# A nanobody against a phage protein

The starting design was a 113-residue nanobody that laid its CDR1 loop across the strands of a phage protein, with CDR2 and CDR3 reaching neighboring loops. All structures and outcomes here were computed rather than measured, so every effect on binding is a prediction.

Target sequence: MKIQCTMAVLPKDNVKVSVSGNYLQVAYDFVRIEQKADDANDSMHMVVENSCQGEYIELRGGIRSYDAILSAIIEDKYPSDKMDAIRLNFELAQNSAVASISLDDSKREEYIAEYKAMQEWRIHAKEIARKAVDLINNELK

Starting nanobody: QVQLVESGGGLVQPGRSLRLSCAASGYVFIVSLMAWYRQAPGKQRELVASINDVDRTKYADSVKGRFTISRDNGKNTVYLQMNSLKPEDTAVYYCNVNFRNYWGQGTQVTVSS

Predicted structure:
Amino acid sequence: MKIQCTMAVLPKDNVKVSVSGNYLQVAYDFVRIEQKADDANDSMHMVVENSCQGEYIELRGGIRSYDAILSAIIEDKYPSDKMDAIRLNFELAQNSAVASISLDDSKREEYIAEYKAMQEWRIHAKEIARKAVDLINNELK
Amino acid sequence: QVQLVESGGGLVQPGRSLRLSCAASGYVFIVSLMAWYRQAPGKQRELVASINDVDRTKYADSVKGRFTISRDNGKNTVYLQMNSLKPEDTAVYYCNVNFRNYWGQGTQVTVSS
Repeated sequence: MKIQCTMAVLPKDNVKVSVSGNYLQVAYDFVRIEQKADDANDSMHMVVENSCQGEYIELRGGIRSYDAILSAIIEDKYPSDKMDAIRLNFELAQNSAVASISLDDSKREEYIAEYKAMQEWRIHAKEIARKAVDLINNELK
Repeated sequence: QVQLVESGGGLVQPGRSLRLSCAASGYVFIVSLMAWYRQAPGKQRELVASINDVDRTKYADSVKGRFTISRDNGKNTVYLQMNSLKPEDTAVYYCNVNFRNYWGQGTQVTVSS
């Protein structure tokens, strides 16, 4: 899920974790953005500094495992039905003998690119989840 | 969905102290700037104090030296310690996150003899 943030320094490993009651929040993939204050702000005292955007997931019930964090990060971008569709489309693009459907080159390339992007996200999500677990073990001991 | 709950307001005599608290949910506290605003009757809402993610603070000139903003990331809570209260500090006090247009009900502070 997208989140607006305000951070003086972006974290070195691009991951932050927070525990609040039963909730674990993992925020990641921070980028600087330009953001103007909402109309209600007093212009005398505030310029919106250090604005950033990131992604986050939230786990409840005291769950903090690598597998649960990884699954939540993947599911946030690729829900199960979307992932299944991407896999099916990739099978069609790779094996014309299985599919009776006529694909032009543009559509075939689209399906291959979608599958590649999903796999790249899964690799990235594993890195985030590993860093998140390390931070949890160091900050919450 | 951001939810903000202010507390700690009340009626006090001039020169006394109050401590306001804000409990907040629906955002990531440790990546956020927190602020206190106030609104007196017939006036625009004004920024009182802010604290960023690394505890750097800013204050309105009218409250410098009397008010202290602080945060407890373990409790997802921001505080405003208000000392040497004056009648002109009478207002509804609101907490705010990241200068976004999300507001709670606020907490009334009344300074009167």

Numbering runs sequentially along each chain, not by an antibody scheme. In CDR1, Val28 rested on the target's Ile3, Gln25 and Tyr56, while Val31 lay against Cys5, Met7, Lys16 and Phe30 and formed a backbone hydrogen bond with Thr6. Asp53 of CDR2 touched the target's Met7. In CDR3, Asn98 hydrogen-bonded to the target's Gln4 and Thr6, and Arg100 formed a salt bridge with Asp38.

Each variant was made from the working design, the best so far, and compared with it.

## V28I and F99E

The calculation favored V28I with F99E, and both changes entered the working design. The longer Ile28 kept the target's Ile3 and Tyr56, suitable partners for a hydrophobic side chain, but left Gln25. In CDR3, Phe99 had grazed the target's Asp38, and Glu99 instead grazed Met44.

The pose shifted. The backbones of the binder's Ile30 and Asp53 gained hydrogen bonds to the target's Lys16, and Asp53 formed a salt bridge with it. Binder Tyr27 and Asp53 lost their bonds to target Gln25 and Ala8, respectively. The new hold on Lys16 may explain the gain, though neither change was tested alone.

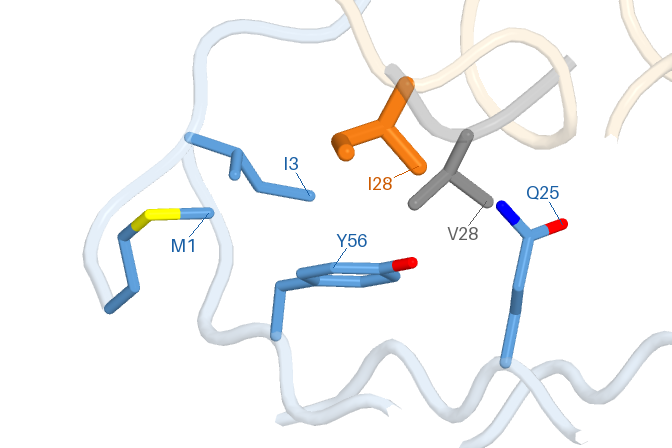
V28I beside target Ile3, Gln25 and Tyr56, with the old side chain gray, the new one orange and target residues blue. Here and below, any dashes link polar atoms that lie close in one sampled model; some don't hold up in repeat predictions, and the text doesn't count them.

## S32A, D53E and R100V

Combining S32A, D53E and R100V was strongly disfavored, and no reliable pose emerged. The binder's Ser32 and Arg100 had touched the target only lightly, whereas Asp53 held Met7 and Lys16. Glutamate keeps the charge but extends it by one carbon, which may have spoiled that fit.

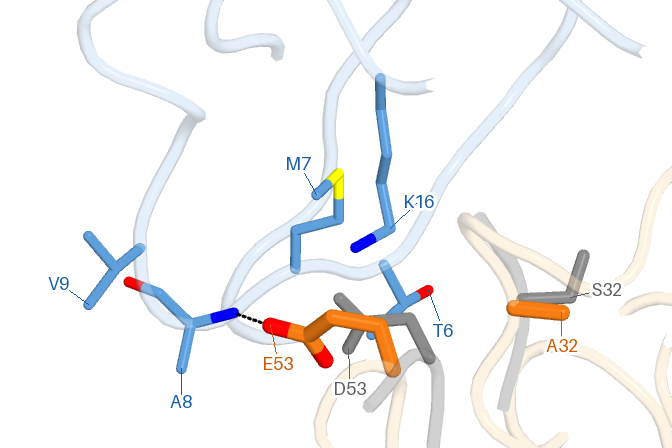
D53E and S32A near target Thr6, Met7 and Lys16.

## S32A, R100V and N101D

The variant carrying S32A, R100V and N101D was also heavily disfavored. Ala32 brushed the target's Thr6 as serine had, but neither Val100 nor Asp101 found a steady partner. Asn101 had rested on the target's Asp39 and Ala40, so a new negative charge may have been repelled by that acidic loop. The pose moved, bringing binder Tyr27 onto target Ile3 and Gln4 but breaking the bonds to Lys16.

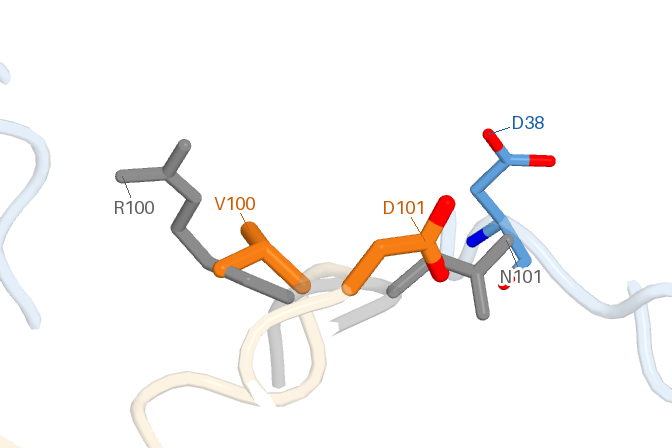
N101D and R100V near target Asp38, with the old binder laid onto the new pose.

## D53E and N101D

Pairing D53E with N101D was disfavored by a wide margin. The complex could not be modeled with confidence. One change altered the binder's partner for the target's Lys16, and the other put an acid where Asn101 had met the target's Asp39. Either could have been responsible.

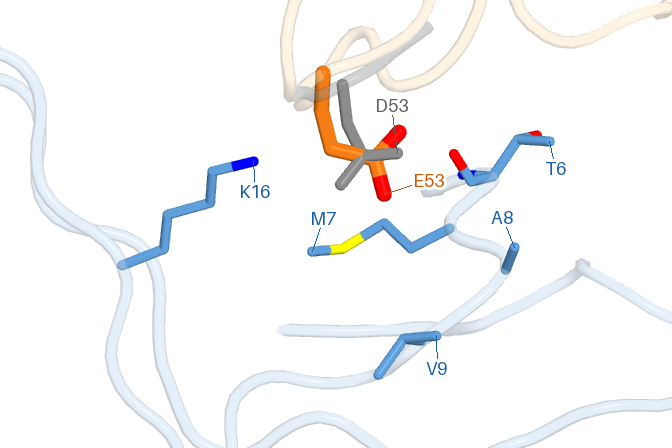
D53E near target Met7 and Lys16, with the variant laid onto the earlier pose.

## I28L, I30V and N96D

The calculation disfavored I28L, I30V and N96D together, though less severely. In CDR1, Leu28 kept the target's Ile3 and Tyr56 and added Gln25. Val30 retained the backbone bond to Lys16 and the contact with Ser18, and also leaned on Lys16. In CDR3, Asp96 lost asparagine's faint contact with the target's Met44. With so much preserved, the contacts did not explain the decline.

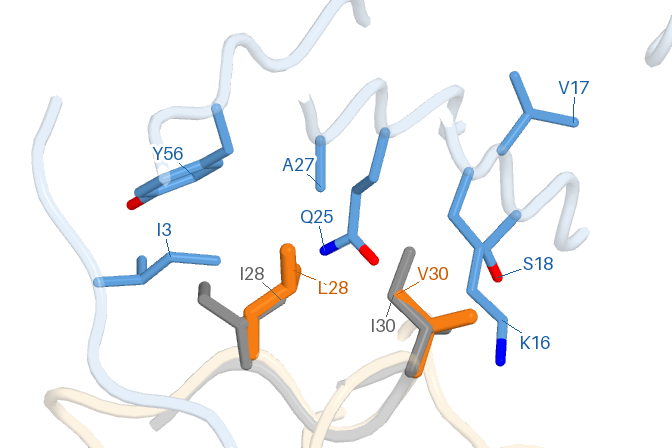
I30V and I28L among target Ile3, Lys16, Ser18, Gln25 and Tyr56.

## D53E and E99F

D53E with the reversion E99F was sharply disfavored. Glu53 still lay against the target's Met7, but it bonded to the backbone of Ala8 and lost both links to Lys16. Phe99 settled on the target's Val47, a firmer contact than glutamate's with Met44. The loss at Lys16 seemed the likelier cost, suggesting that the right charge also needs the right reach.

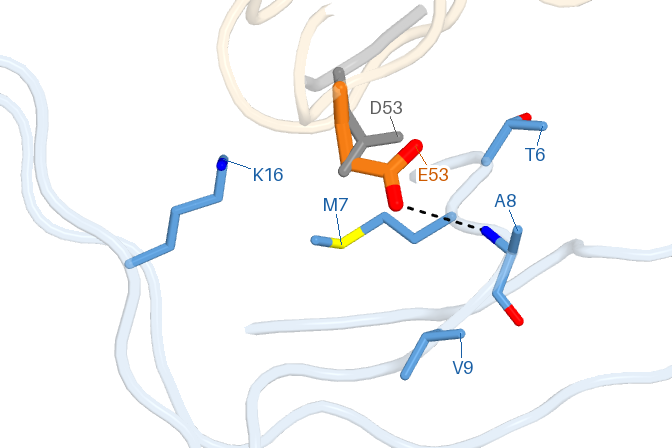
D53E beside target Met7, Ala8 and Lys16.

## V31L, L33Y and N101T

V31L, L33Y and N101T were strongly disfavored as a set, leaving no dependable pose. The binder's Val31 had fitted against Cys5, Met7 and Phe30, and both it and Leu33 had engaged the target's Thr6. Larger side chains may have crowded this close approach. Threonine also replaced the asparagine that met the target's Asp39 and Ala40.

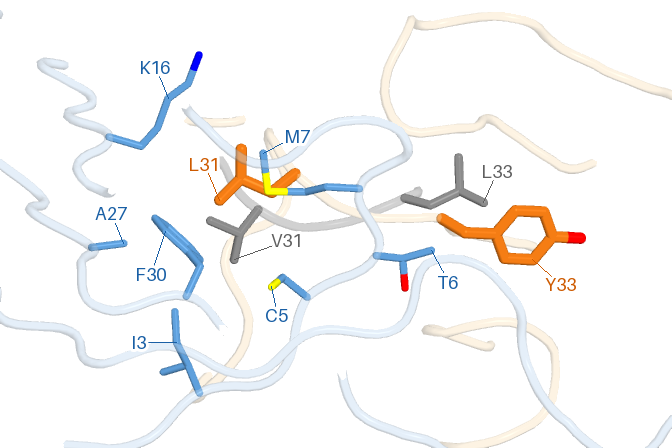
V31L and L33Y near target Cys5, Thr6, Met7 and Phe30.

## S32A and D53E

The calculation heavily disfavored S32A with D53E, and the binder's placement was uncertain. These changes had failed earlier alongside R100V, so that failure did not require the loss of Arg100. Since Ser32 only skimmed the target's Thr6, disturbance of the salt bridge from Asp53 to the target's Lys16 remained the more plausible cause.

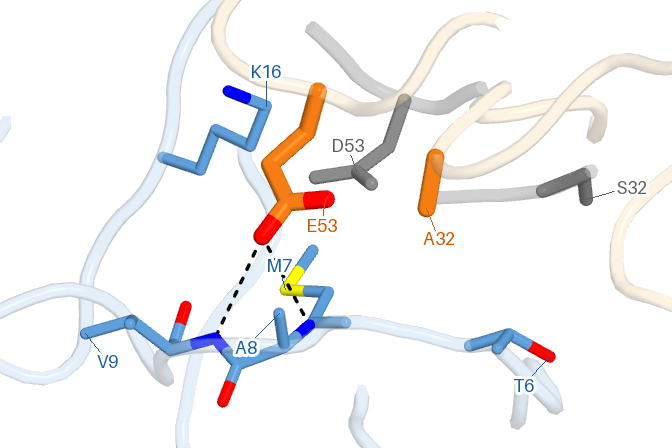
D53E and S32A with target Thr6, Met7, Ala8 and Lys16.

## I28W and R100Y

Introducing I28W and R100Y was markedly disfavored and gave no trustworthy complex. Tryptophan may have been too bulky for the place Ile28 occupied against the target's Ile3 and Tyr56. Tyrosine put a rigid ring where flexible Arg100 had brushed the target's Gln4, Gln35 and Met44. Their effects could not be separated.

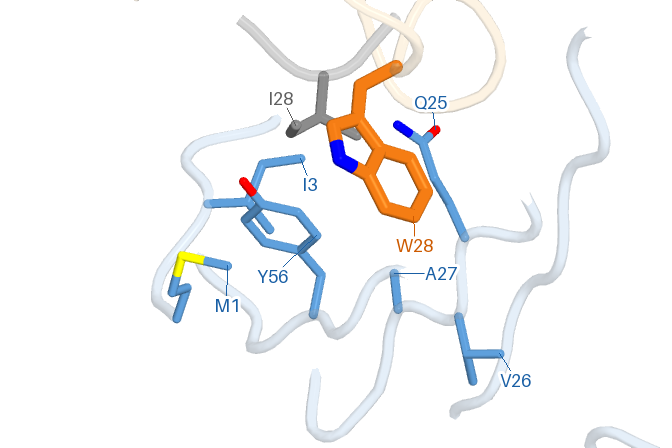
I28W beside target Ile3, Gln25 and Tyr56.

## D53L and E99L

Two leucines, D53L and E99L, were disfavored by a large margin, with no settled pose. Leucine at binder position 53 could in principle lie against the target's Met7, but it cannot form a salt bridge with Lys16. That probably mattered more than Glu99's slight contact with the target's Met44.

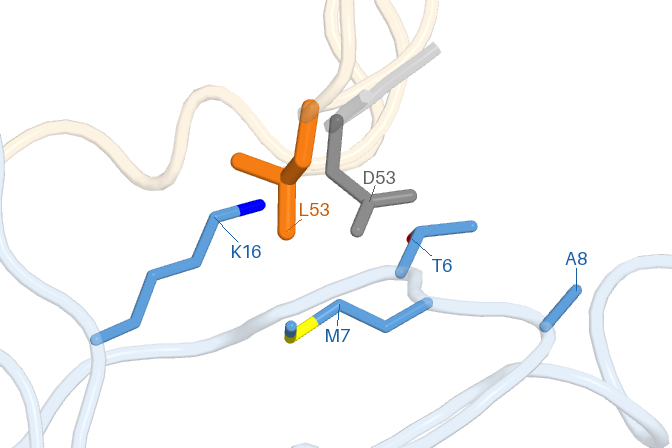
D53L near target Met7 and Lys16, with the variant laid onto the earlier pose.

## L33I, E99A and N101A

The calculation strongly disfavored L33I, E99A and N101A and found no convincing pose. Isoleucine moved the branch point of the side chain that rested on the target's Thr6. The alanines trimmed CDR3 where it had approached the target's Met44, Asp39 and Ala40. Several modest losses may have added up.

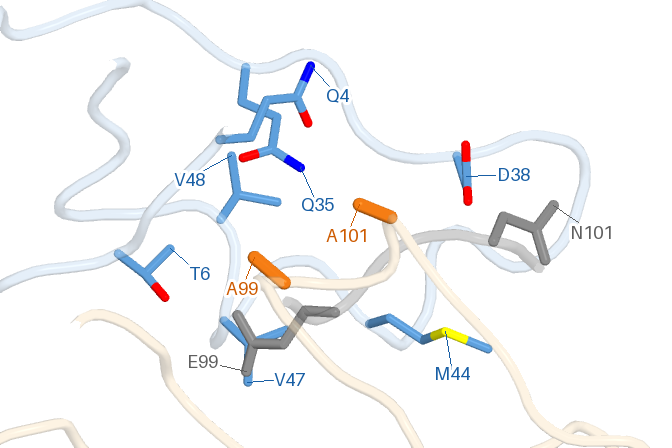
E99A and N101A near target Gln35, Asp38, Met44 and Val48.

## D53N, V54A and N96Q

D53N, V54A and N96Q made another heavily disfavored variant without a reliable pose. The binder's Val54 and Asn96 had only grazed the target's Lys16 and Met44, respectively. Asparagine has nearly the shape of aspartate but no charge, so the result was consistent with a need for the salt bridge at position 53.

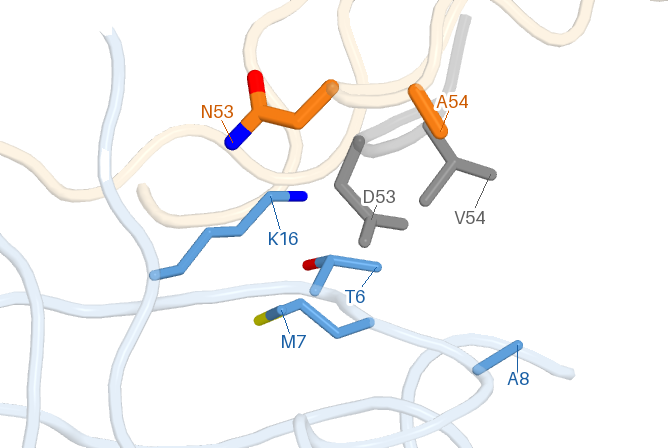
D53N and V54A near target Met7 and Lys16, with the variant laid onto the earlier pose.

## I28N, L33Y and N98D

Together, I28N, L33Y and N98D were sharply disfavored, and the binding mode was unresolved. Asn28 offered a polar group to the target's Ile3 and Tyr56, and Tyr33 added bulk beside Thr6. The binder's Asn98 had hydrogen-bonded to that same threonine, and aspartate lacks its side-chain donor. Any of the three could have done harm.

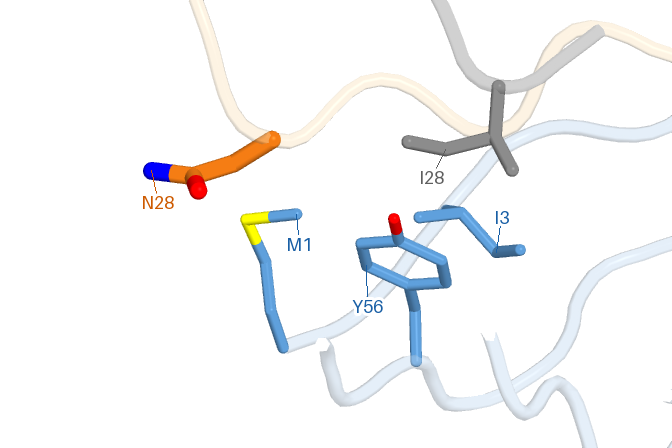
I28N near target Met1, Ile3 and Tyr56, with the variant laid onto the earlier pose.

## S32A, M34L and R100V

S32A, M34L and R100V were favored by the calculation, and all three joined the working design. Ala32 still only brushed the target's Thr6, and Leu34, like methionine before it, had no steady target contact. Val100 nestled against the target's Gln35, Ala37 and Val48, a largely nonpolar patch, replacing arginine's glancing contacts. As the pose shifted, binder Tyr27 gained target Ile3 and a bond to the Gln4 backbone, and Ile28 reached Gln25. The bonds to Lys16 survived.

S32A and R100V had been disfavored in the company of D53E or N101D, so their value appeared to depend on context. Leu34 may also have helped indirectly, by settling CDR1.

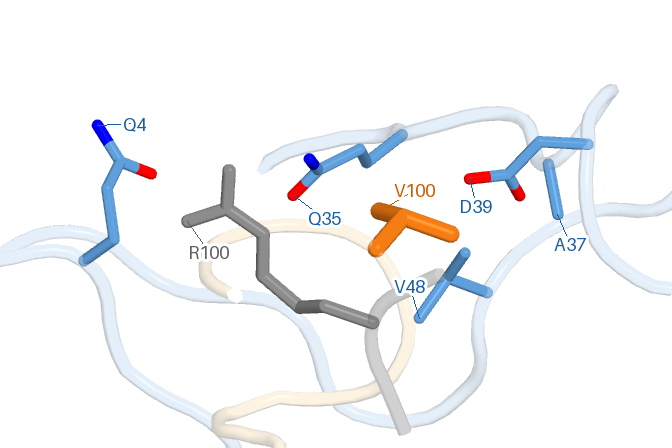
R100V beside target Gln35, Ala37 and Val48.

## D53E and V100Q

Against the updated working design, D53E with V100Q was strongly disfavored and yielded no credible pose. Glutamate again lengthened the partner of the target's Lys16, while glutamine put a longer, polar side chain where valine had met the target's Ala37 and Val48.

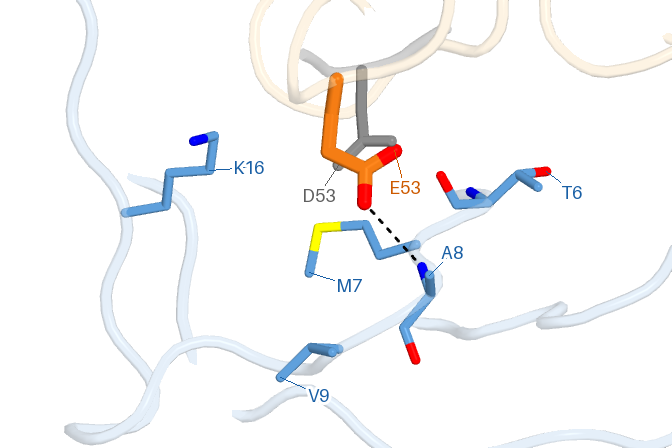
D53E near target Thr6, Met7 and Lys16.

## Y27R and E99K

The calculation disfavored Y27R with E99K by a wide margin, and no pose was secure. Arginine removed the ring that lay on the target's Ile3, and lysine reversed the charge of Glu99, which now rested on the target's Val48. These largely nonpolar contacts may have accommodated the new positive charges poorly.

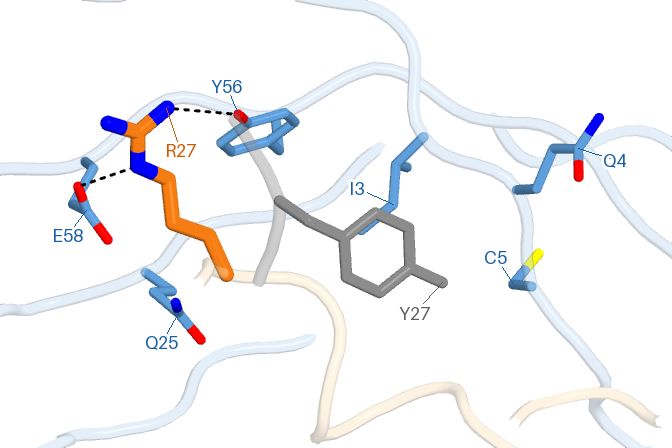
Y27R near target Ile3, Gln4 and Tyr56.

## What the target wants

The best design carried V28I, S32A, M34L, F99E and R100V. The calculation favored it strongly over the start and modeled its interface with confidence.

Final nanobody: QVQLVESGGGLVQPGRSLRLSCAASGYIFIVALLAWYRQAPGKQRELVASINDVDRTKYADSVKGRFTISRDNGKNTVYLQMNSLKPEDTAVYYCNVNEVNYWGQGTQVTVSS

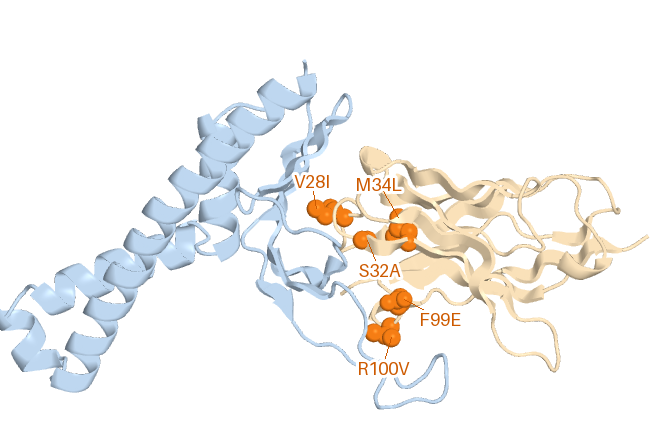
The final complex, with the target pale blue, the binder pale orange and side chains that differ from the start as orange spheres.

The predictions favored a hydrophobic CDR1 fitted closely to the target's strands. The binder's Tyr27 and Ile28 covered target Ile3, with Ile28 extending to Gln25, Tyr56 and Glu58. Ile30 lay along target Lys16 to Ser18, compact Val31 met Cys5, Met7 and Phe30, and Leu33 rested on Thr6.

Polar contacts appeared to fix this arrangement. Aspartate at binder position 53 paired with the target's Lys16, and every variant replacing it was disfavored, although each carried other changes. In CDR3, the preferred set was Asn98 bonding to target Gln4 and Thr6, Glu99 against Val48, small nonpolar Val100 against Ala37 and Val48, and neutral Asn101 bonding to Gln35.

With the caveat that no change was tested alone, the predictions argued against lengthening or neutralizing the binder's Asp53, adding bulk at positions 28, 31 or 33, placing an acid at 101, or introducing positive charges at 27 and 99.